Interviewer: What chemical problem does this site pose?

Designer: The target, a YCII-related domain-containing protein from Rhodococcus, offers a surface made largely of strands and loops. A binder must cover greasy side chains while accommodating the charges and exposed backbone around them. All structures and binding outcomes here are model predictions, not measurements.

Interviewer: The target sequence is: MFMVVSTWGELSRKDELQAAETATIARLQREGFIVQGFQRSDGGGGFTVVVEQSLEAAQARLRELPFVQNGVLRLDLFAVTPRAQPTAG

The starting design, a 92-residue minibinder, is: MARTARERYSREAFQAAIREASRIPVETEEDLRRALRGIMDYFQFAPEDRARLERRIERMTPEQFEEYKRLAEGIEGGPQRFKVLAEVMAER

Predicted complex (target, then binder):
Amino acid sequence: MFMVVSTWGELSRKDELQAAETATIARLQREGFIVQGFQRSDGGGGFTVVVEQSLEAAQARLRELPFVQNGVLRLDLFAVTPRAQPTAG
Amino acid sequence: MARTARERYSREAFQAAIREASRIPVETEEDLRRALRGIMDYFQFAPEDRARLERRIERMTPEQFEEYKRLAEGIEGGPQRFKVLAEVMAER
Repeated sequence: MFMVVSTWGELSRKDELQAAETATIARLQREGFIVQGFQRSDGGGGFTVVVEQSLEAAQARLRELPFVQNGVLRLDLFAVTPRAQPTAG
Repeated sequence: MARTARERYSREAFQAAIREASRIPVETEEDLRRALRGIMDYFQFAPEDRARLERRIERMTPEQFEEYKRLAEGIEGGPQRFKVLAEVMAER
């Protein structure tokens, strides 16, 4: 599991690429890659939780995003393994 | 809403970690630093990624903390400390 932080990069093609970005996000959600997201209030991108086997695999899936391919978003990834909560007795 | 058992489990584990990390009170800059480290404990960040984030937390000025707190208050939903964490993770 990875926490992915995105920040805005080059915005000149954002509007052009928006529809393709939205469609790709929807597909990655349907496939179970993207499991949670938060949008920052300053419009500087988002905070996304993704599930893949490795950092390399997660980065490859994220490069399917038109915004990533075209530098509209810059990404940083942090590997995480959230604690399993004990079943309450 | 859950698509697969793996996706549902991952979402549930993430939400549980959010709830646990949100119990730490935050009134001061030092409380916020402690809360961010607590999040890294509950999410069990990998050692290299934790080390990167620890360096960013250590370098943060009081002015940056106040700015991040203000930005986090404008984010809809979710606990403030996770919104502040997103700002720290985005720092270059």

Round 1 makes A90R in the binder's fifth helix. What happens?

Designer: It is inferior to the start by the score. Ala90 only grazes the target's Val5, Thr7 and Arg40, and with arginine the model cannot place the binder reliably. A long cation may fit poorly so near Arg40.

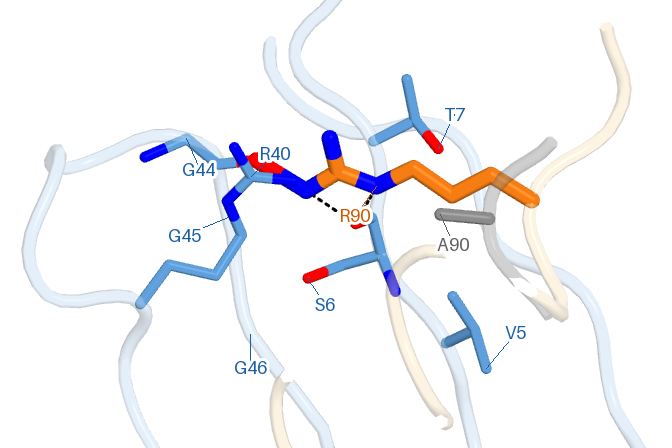
A90R is shown near target Val5, Thr7 and Arg40, with the old side chain gray, the new one orange and target residues blue. These views use one predicted model apiece and draw its polar contacts as dashes; the text follows the consensus of the predictions, so the two can differ.

Interviewer: Round 2 combines R3M and E7N, near the N terminus, with F45D in a loop. How does it fare?

Designer: The predicted effect is strongly negative, with no dependable pose. Arg3 has no steady contact and Glu7 just brushes target Gly32, but Phe45 rests on the target's Met3, Phe78 and Val80. A carboxylate in that greasy patch is the likeliest culprit, though it isn't tested alone.

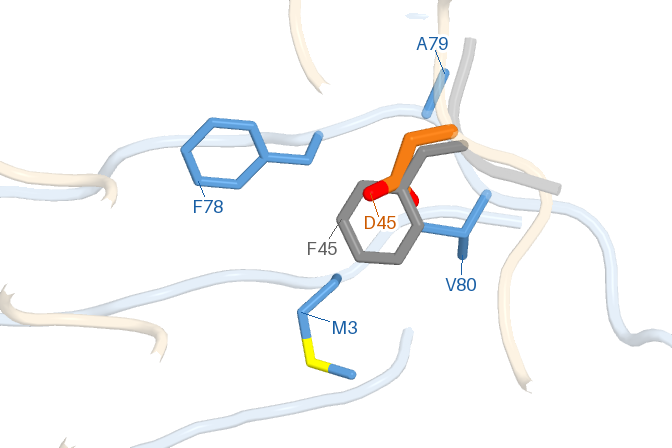
F45D is shown with target Met3, Phe78 and Val80.

Interviewer: And round 3, R56Q in the third helix?

Designer: That is far inferior by the score, and the pose becomes uncertain. Arg56 forms a salt bridge with the target's Asp76. Glutamine is shorter and neutral, so the starting design seems to depend on that charge pair.

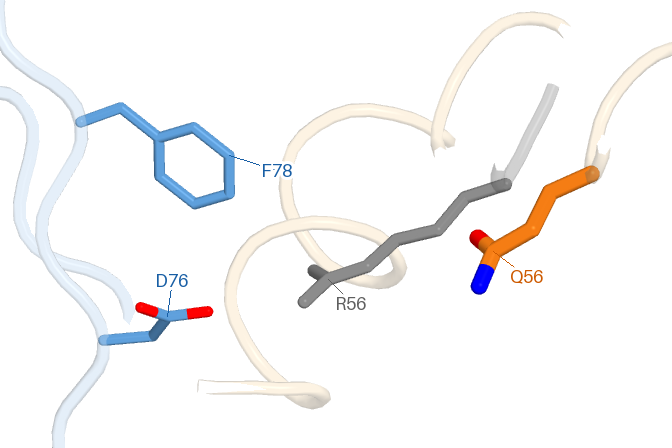
R56Q, laid onto the earlier pose, is shown with target Asp76 and Phe78.

Interviewer: What about Q44D, in the loop after the second helix, in round 4?

Designer: Its predicted effect is negative. Gln44 hydrogen-bonds to the backbone of target Thr81 and lies against Thr81 and Arg83. Aspartate has less reach and no side-chain hydrogen-bond donor, which may be why no reliable pose emerges.

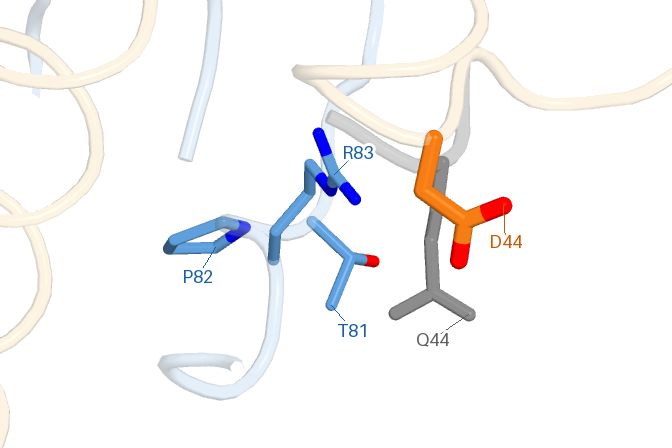
Q44D is shown with target Thr81, Pro82 and Arg83.

Interviewer: Round 5 brings R56H, G74D in a loop and R92Y at the C terminus. What follows?

Designer: A large negative predicted effect, and no trustworthy placement. Gly74 has no steady contact, and Arg92 hardly meets target Arg74. Histidine, being mostly neutral, is a poor substitute in the salt bridge to target Asp76. That fits round 3, although the other mutations may contribute.

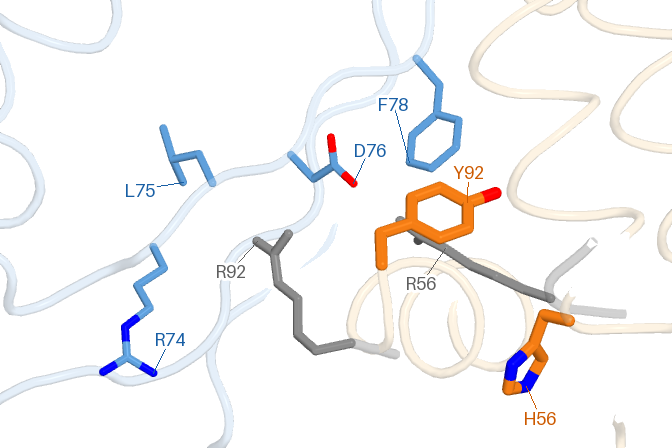
R92Y and R56H, laid onto the earlier pose, are shown with target Arg74, Asp76 and Phe78.

Interviewer: Round 6 has E20L in the first helix, with Q44L and R56Q. The result?

Designer: By the score it is much inferior, again without a settled pose, so the start remains the running best. Glu20 makes no lasting contact, while leucine cannot supply Gln44's side-chain hydrogen bond. R56Q does comparable damage alone, so we learn little about either leucine.

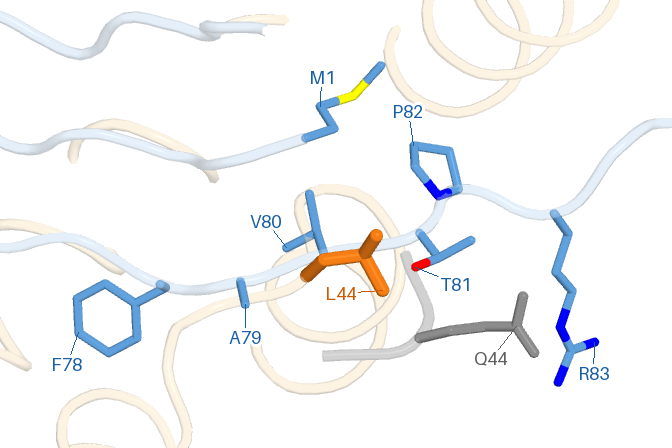
Q44L, laid onto the earlier pose, is shown with target Thr81, Pro82 and Arg83.

Interviewer: Round 7 is Y42E, in the second helix. How does that compare?

Designer: It is far superior by the score and becomes the running best. Tyr42 lies against target Arg83 and shares a backbone hydrogen bond with it. Glutamate keeps the bond and gives up the packing, while the binder's Leu53 gains contact with target Phe78. An acid near Arg83 may be electrostatically favorable, but no salt bridge appears, so the contacts don't fully explain the gain.

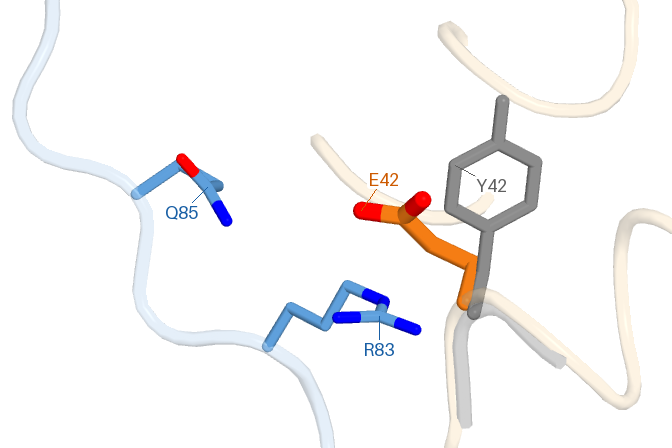
Y42E is shown with target Arg83 and Gln85.

Interviewer: With Glu42 carried forward, what do F82A and K83E, in the fifth helix, do in round 8?

Designer: Their predicted effect is sharply negative, leaving the pose unresolved. Phe82 nestles against the target's Met3, Phe38 and Phe47, whereas Lys83 only skims target Gln39. Alanine probably leaves a hydrophobic gap, though the charge reversal could also matter.

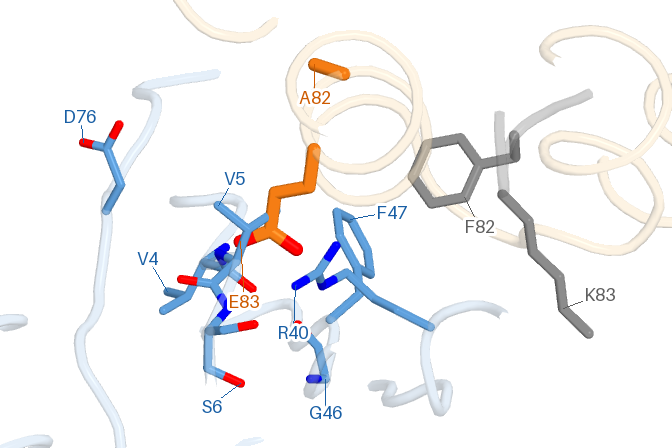
K83E and F82A, laid onto the earlier pose, are shown with target Val5, Arg40 and Phe47.

Interviewer: Round 9 tries S10D in the first helix. What does the model say?

Designer: It is about level by the score, so the running best stands. Ser10 scarcely reaches target Met1, while aspartate sits against Met1 and Val51. An acid has little to offer those nonpolar side chains, which may be why the added contact brings no benefit.

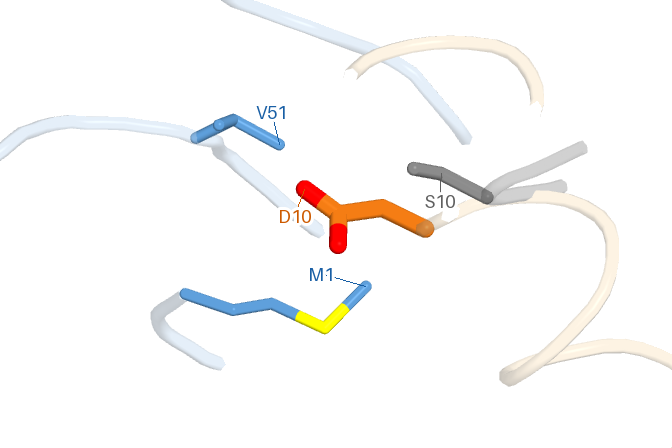
S10D is shown with target Met1 and Val51.

Interviewer: And E7M, L53A in the third helix, and K83E together in round 10?

Designer: The combination is inferior by the score. Met7 touches target Gly32 as Glu7 does. Glu83 gains packing on the target's Arg40 and Phe47 and a hydrogen bond to its Ser41 backbone, and binder Pro79 reaches target Phe38.

But Ala53 loses Leu53's contact with target Phe78. Binder Phe45 also leaves Phe78, Phe43 leaves target Met3, and Ala46 loses its backbone bond to target Ala79. Those losses seem to outweigh the gains, though no single mutation can be blamed.

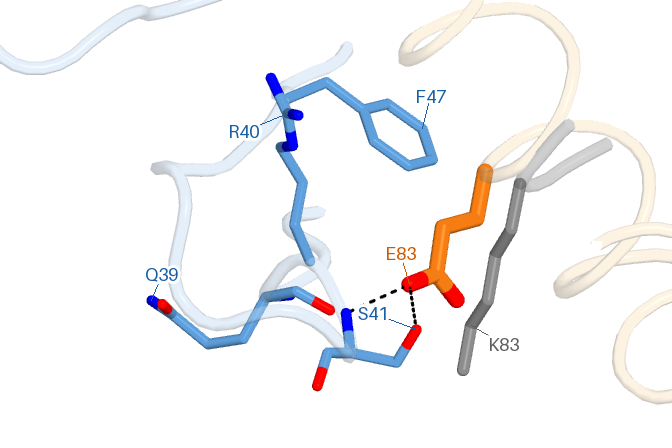
K83E is shown with target Arg40, Ser41 and Phe47.

Interviewer: What does Q44R do in round 11?

Designer: The predicted effect is negative. Arginine keeps glutamine's contacts with target Thr81 and Arg83 and adds a backbone-to-backbone bond with Thr81, but the binder's Asp41 loses its backbone hydrogen bond to Arg83. Perhaps the longer, positive side chain disturbs Arg83. With round 4, this suggests that glutamine's length and neutrality suit the spot.

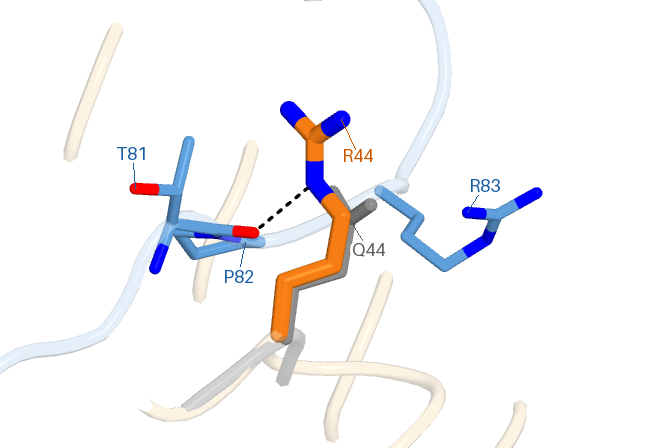
Q44R is shown with target Thr81, Pro82 and Arg83.

Interviewer: Round 12 pairs F82H with R92Y. Where does that land?

Designer: Far inferior by the score, with no credible pose. Replacing Arg92 removes a like charge near target Arg74, but histidine puts a smaller, polar ring where Phe82 meets the target's Met3, Phe38 and Phe47. I suspect the histidine, though the two effects aren't separated.

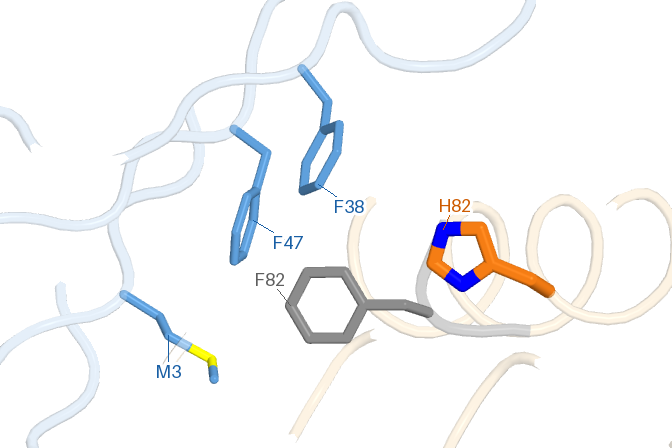
F82H, laid onto the earlier pose, is shown with target Met3, Phe38 and Phe47.

Interviewer: How about F43M, in the second helix, for round 13?

Designer: Here the predicted effect is strongly negative, and the model cannot settle on a pose. Phe43 fits against the target's Met3, Val80 and Pro82 while its backbone bonds to Thr81. Methionine is hydrophobic too, so the site apparently needs the shape of a flat, rigid ring.

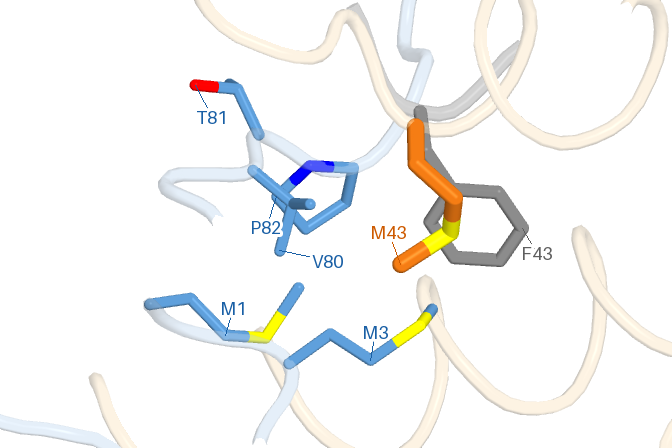
F43M is shown with target Met3, Val80 and Pro82.

Interviewer: Round 14 combines R52L, in the third helix, with F82W. What comes of it?

Designer: It is inferior by the score, by a wide margin, and its placement is unreliable. Arg52 forms a salt bridge to target Asp76, bonds to the Leu77 backbone and leans on Phe78. Leucine cannot make those polar links, and tryptophan may be too bulky for Phe82's niche. Either could be responsible.

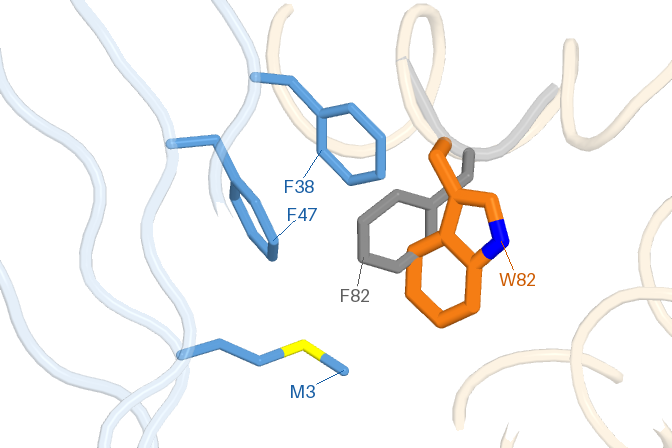
F82W, laid onto the earlier pose, is shown with target Met3, Phe38 and Phe47.

Interviewer: In round 15, S10D and Q44R join A86F in the fifth helix. And the outcome?

Designer: The predicted effect is negative. Ala86 touches target Phe47, and phenylalanine extends that to Val5. Asp10 merely brushes the target's Met1 and Val51. With Arg44, binder Asp41 again loses its bond to target Arg83, as in round 11, which could mask any benefit from Phe86.

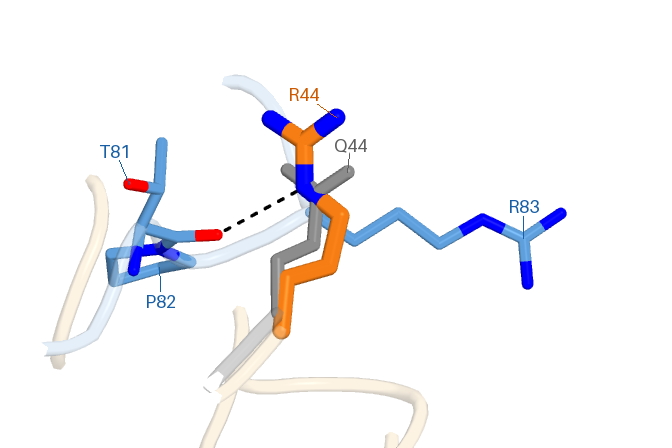
Q44R is shown beside target Thr81, Pro82 and Arg83.

Interviewer: Round 16 puts A86F with G78L, in the loop before the fifth helix. How does it fare?

Designer: This pair is superior by the score, and both mutations enter the running best. Gly78 has no steady contact, whereas leucine lies on the target's Phe38 and Phe47. Phe86 covers target Val5, Gly46 and Phe47. Elsewhere, binder Glu7 meets target Val35, Phe14 meets target Met1, and Glu42 bonds to the target's Ala84 backbone. Fuller hydrophobic coverage plausibly helps, but neither mutation is tested alone.

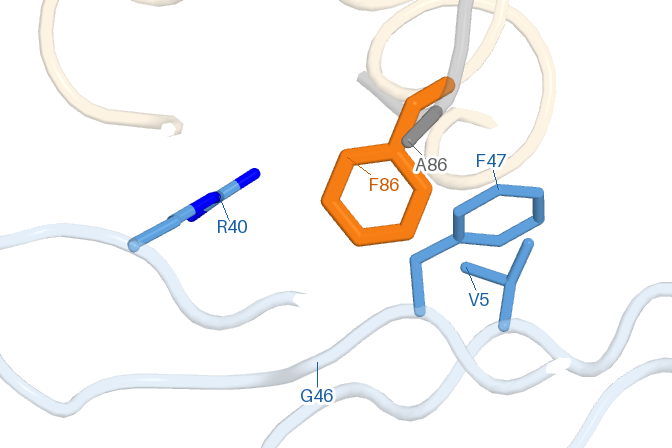
A86F is shown with target Val5, Gly46 and Phe47.

Interviewer: Round 17 makes A13F in the first helix, R52W and F86I. What happens?

Designer: The predicted effect is positive, and all three are kept. Ala13 only grazes the target's Pro82, Ala84 and Pro86, while Phe13 rests on both prolines, good partners for an aromatic ring. Binder Tyr9 loses its contact with Pro86. Ile86 keeps target Phe47 and trades Val5 and Gly46 for Arg40, and binder Leu71 reaches target Asp42.

Trp52 makes no steady contact, but the binder's Arg92 takes over Arg52's salt bridge to target Asp76 and its bond to the Leu77 backbone. That handover may be what makes losing Arg52 tolerable. The credit can't be divided among the mutations.

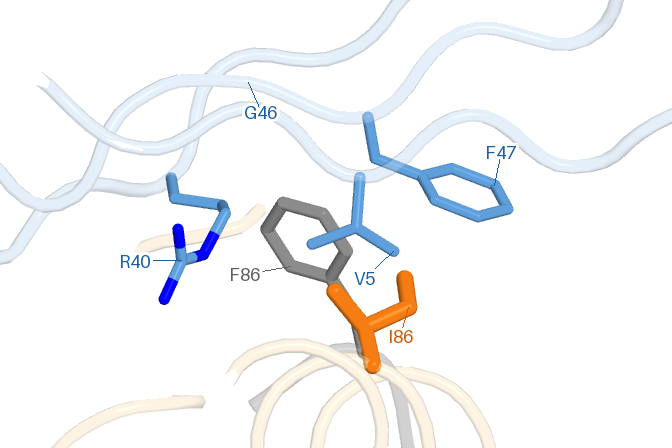
F86I is shown with target Val5, Arg40 and Phe47.

Interviewer: Which design is best overall?

Designer: The one from round 17, carrying A13F, Y42E, R52W, G78L and A86I relative to the start. It is far superior by the score, with a confidently predicted interface.

Its sequence is: MARTARERYSREFFQAAIREASRIPVETEEDLRRALRGIMDEFQFAPEDRAWLERRIERMTPEQFEEYKRLAEGIEGLPQRFKVLIEVMAER

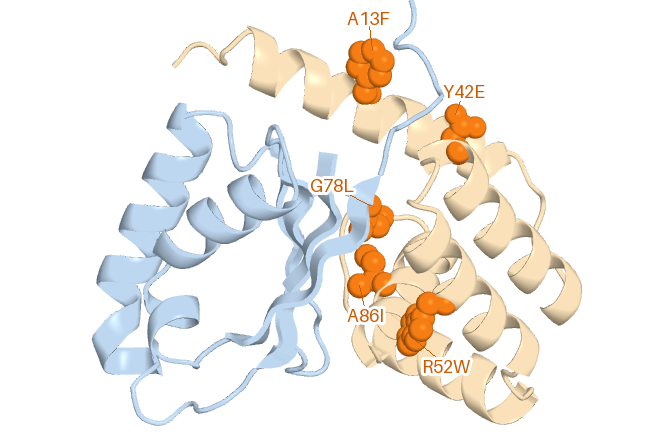
The whole final complex is shown with the target pale blue, the binder pale orange and the side chains that differ from the start as orange spheres.

Interviewer: So what does this target want from a binder?

Designer: The predictions favor hydrophobic cover over the target's Met3, Phe38, Phe47, Phe78 and Val80. That means phenylalanine at binder positions 14, 43, 45 and 82, supported by Leu53 and Met89, with the most direct evidence for Phe43. Larger nonpolar residues at 13, 78 and 86 are favored too, though only tested in combinations.

They also favor hydrogen bonds from binder residues 41 to 46 along the target's Ala79 to Ala84, with glutamate at 42 and glutamine at 44. Target Asp76 appears to want an arginine partner, supplied by Arg52 and Arg56 at first and by Arg92 in the end, while binder Glu87 pairs with target Arg40.

The predictions disfavor arginine at 90, aspartate or arginine at 44, methionine at 43, and removing Arg56's charge while it pairs with Asp76. Replacing Phe45 or Phe82 looks risky as well, and a new contact seems worth little if it costs an established hydrogen bond.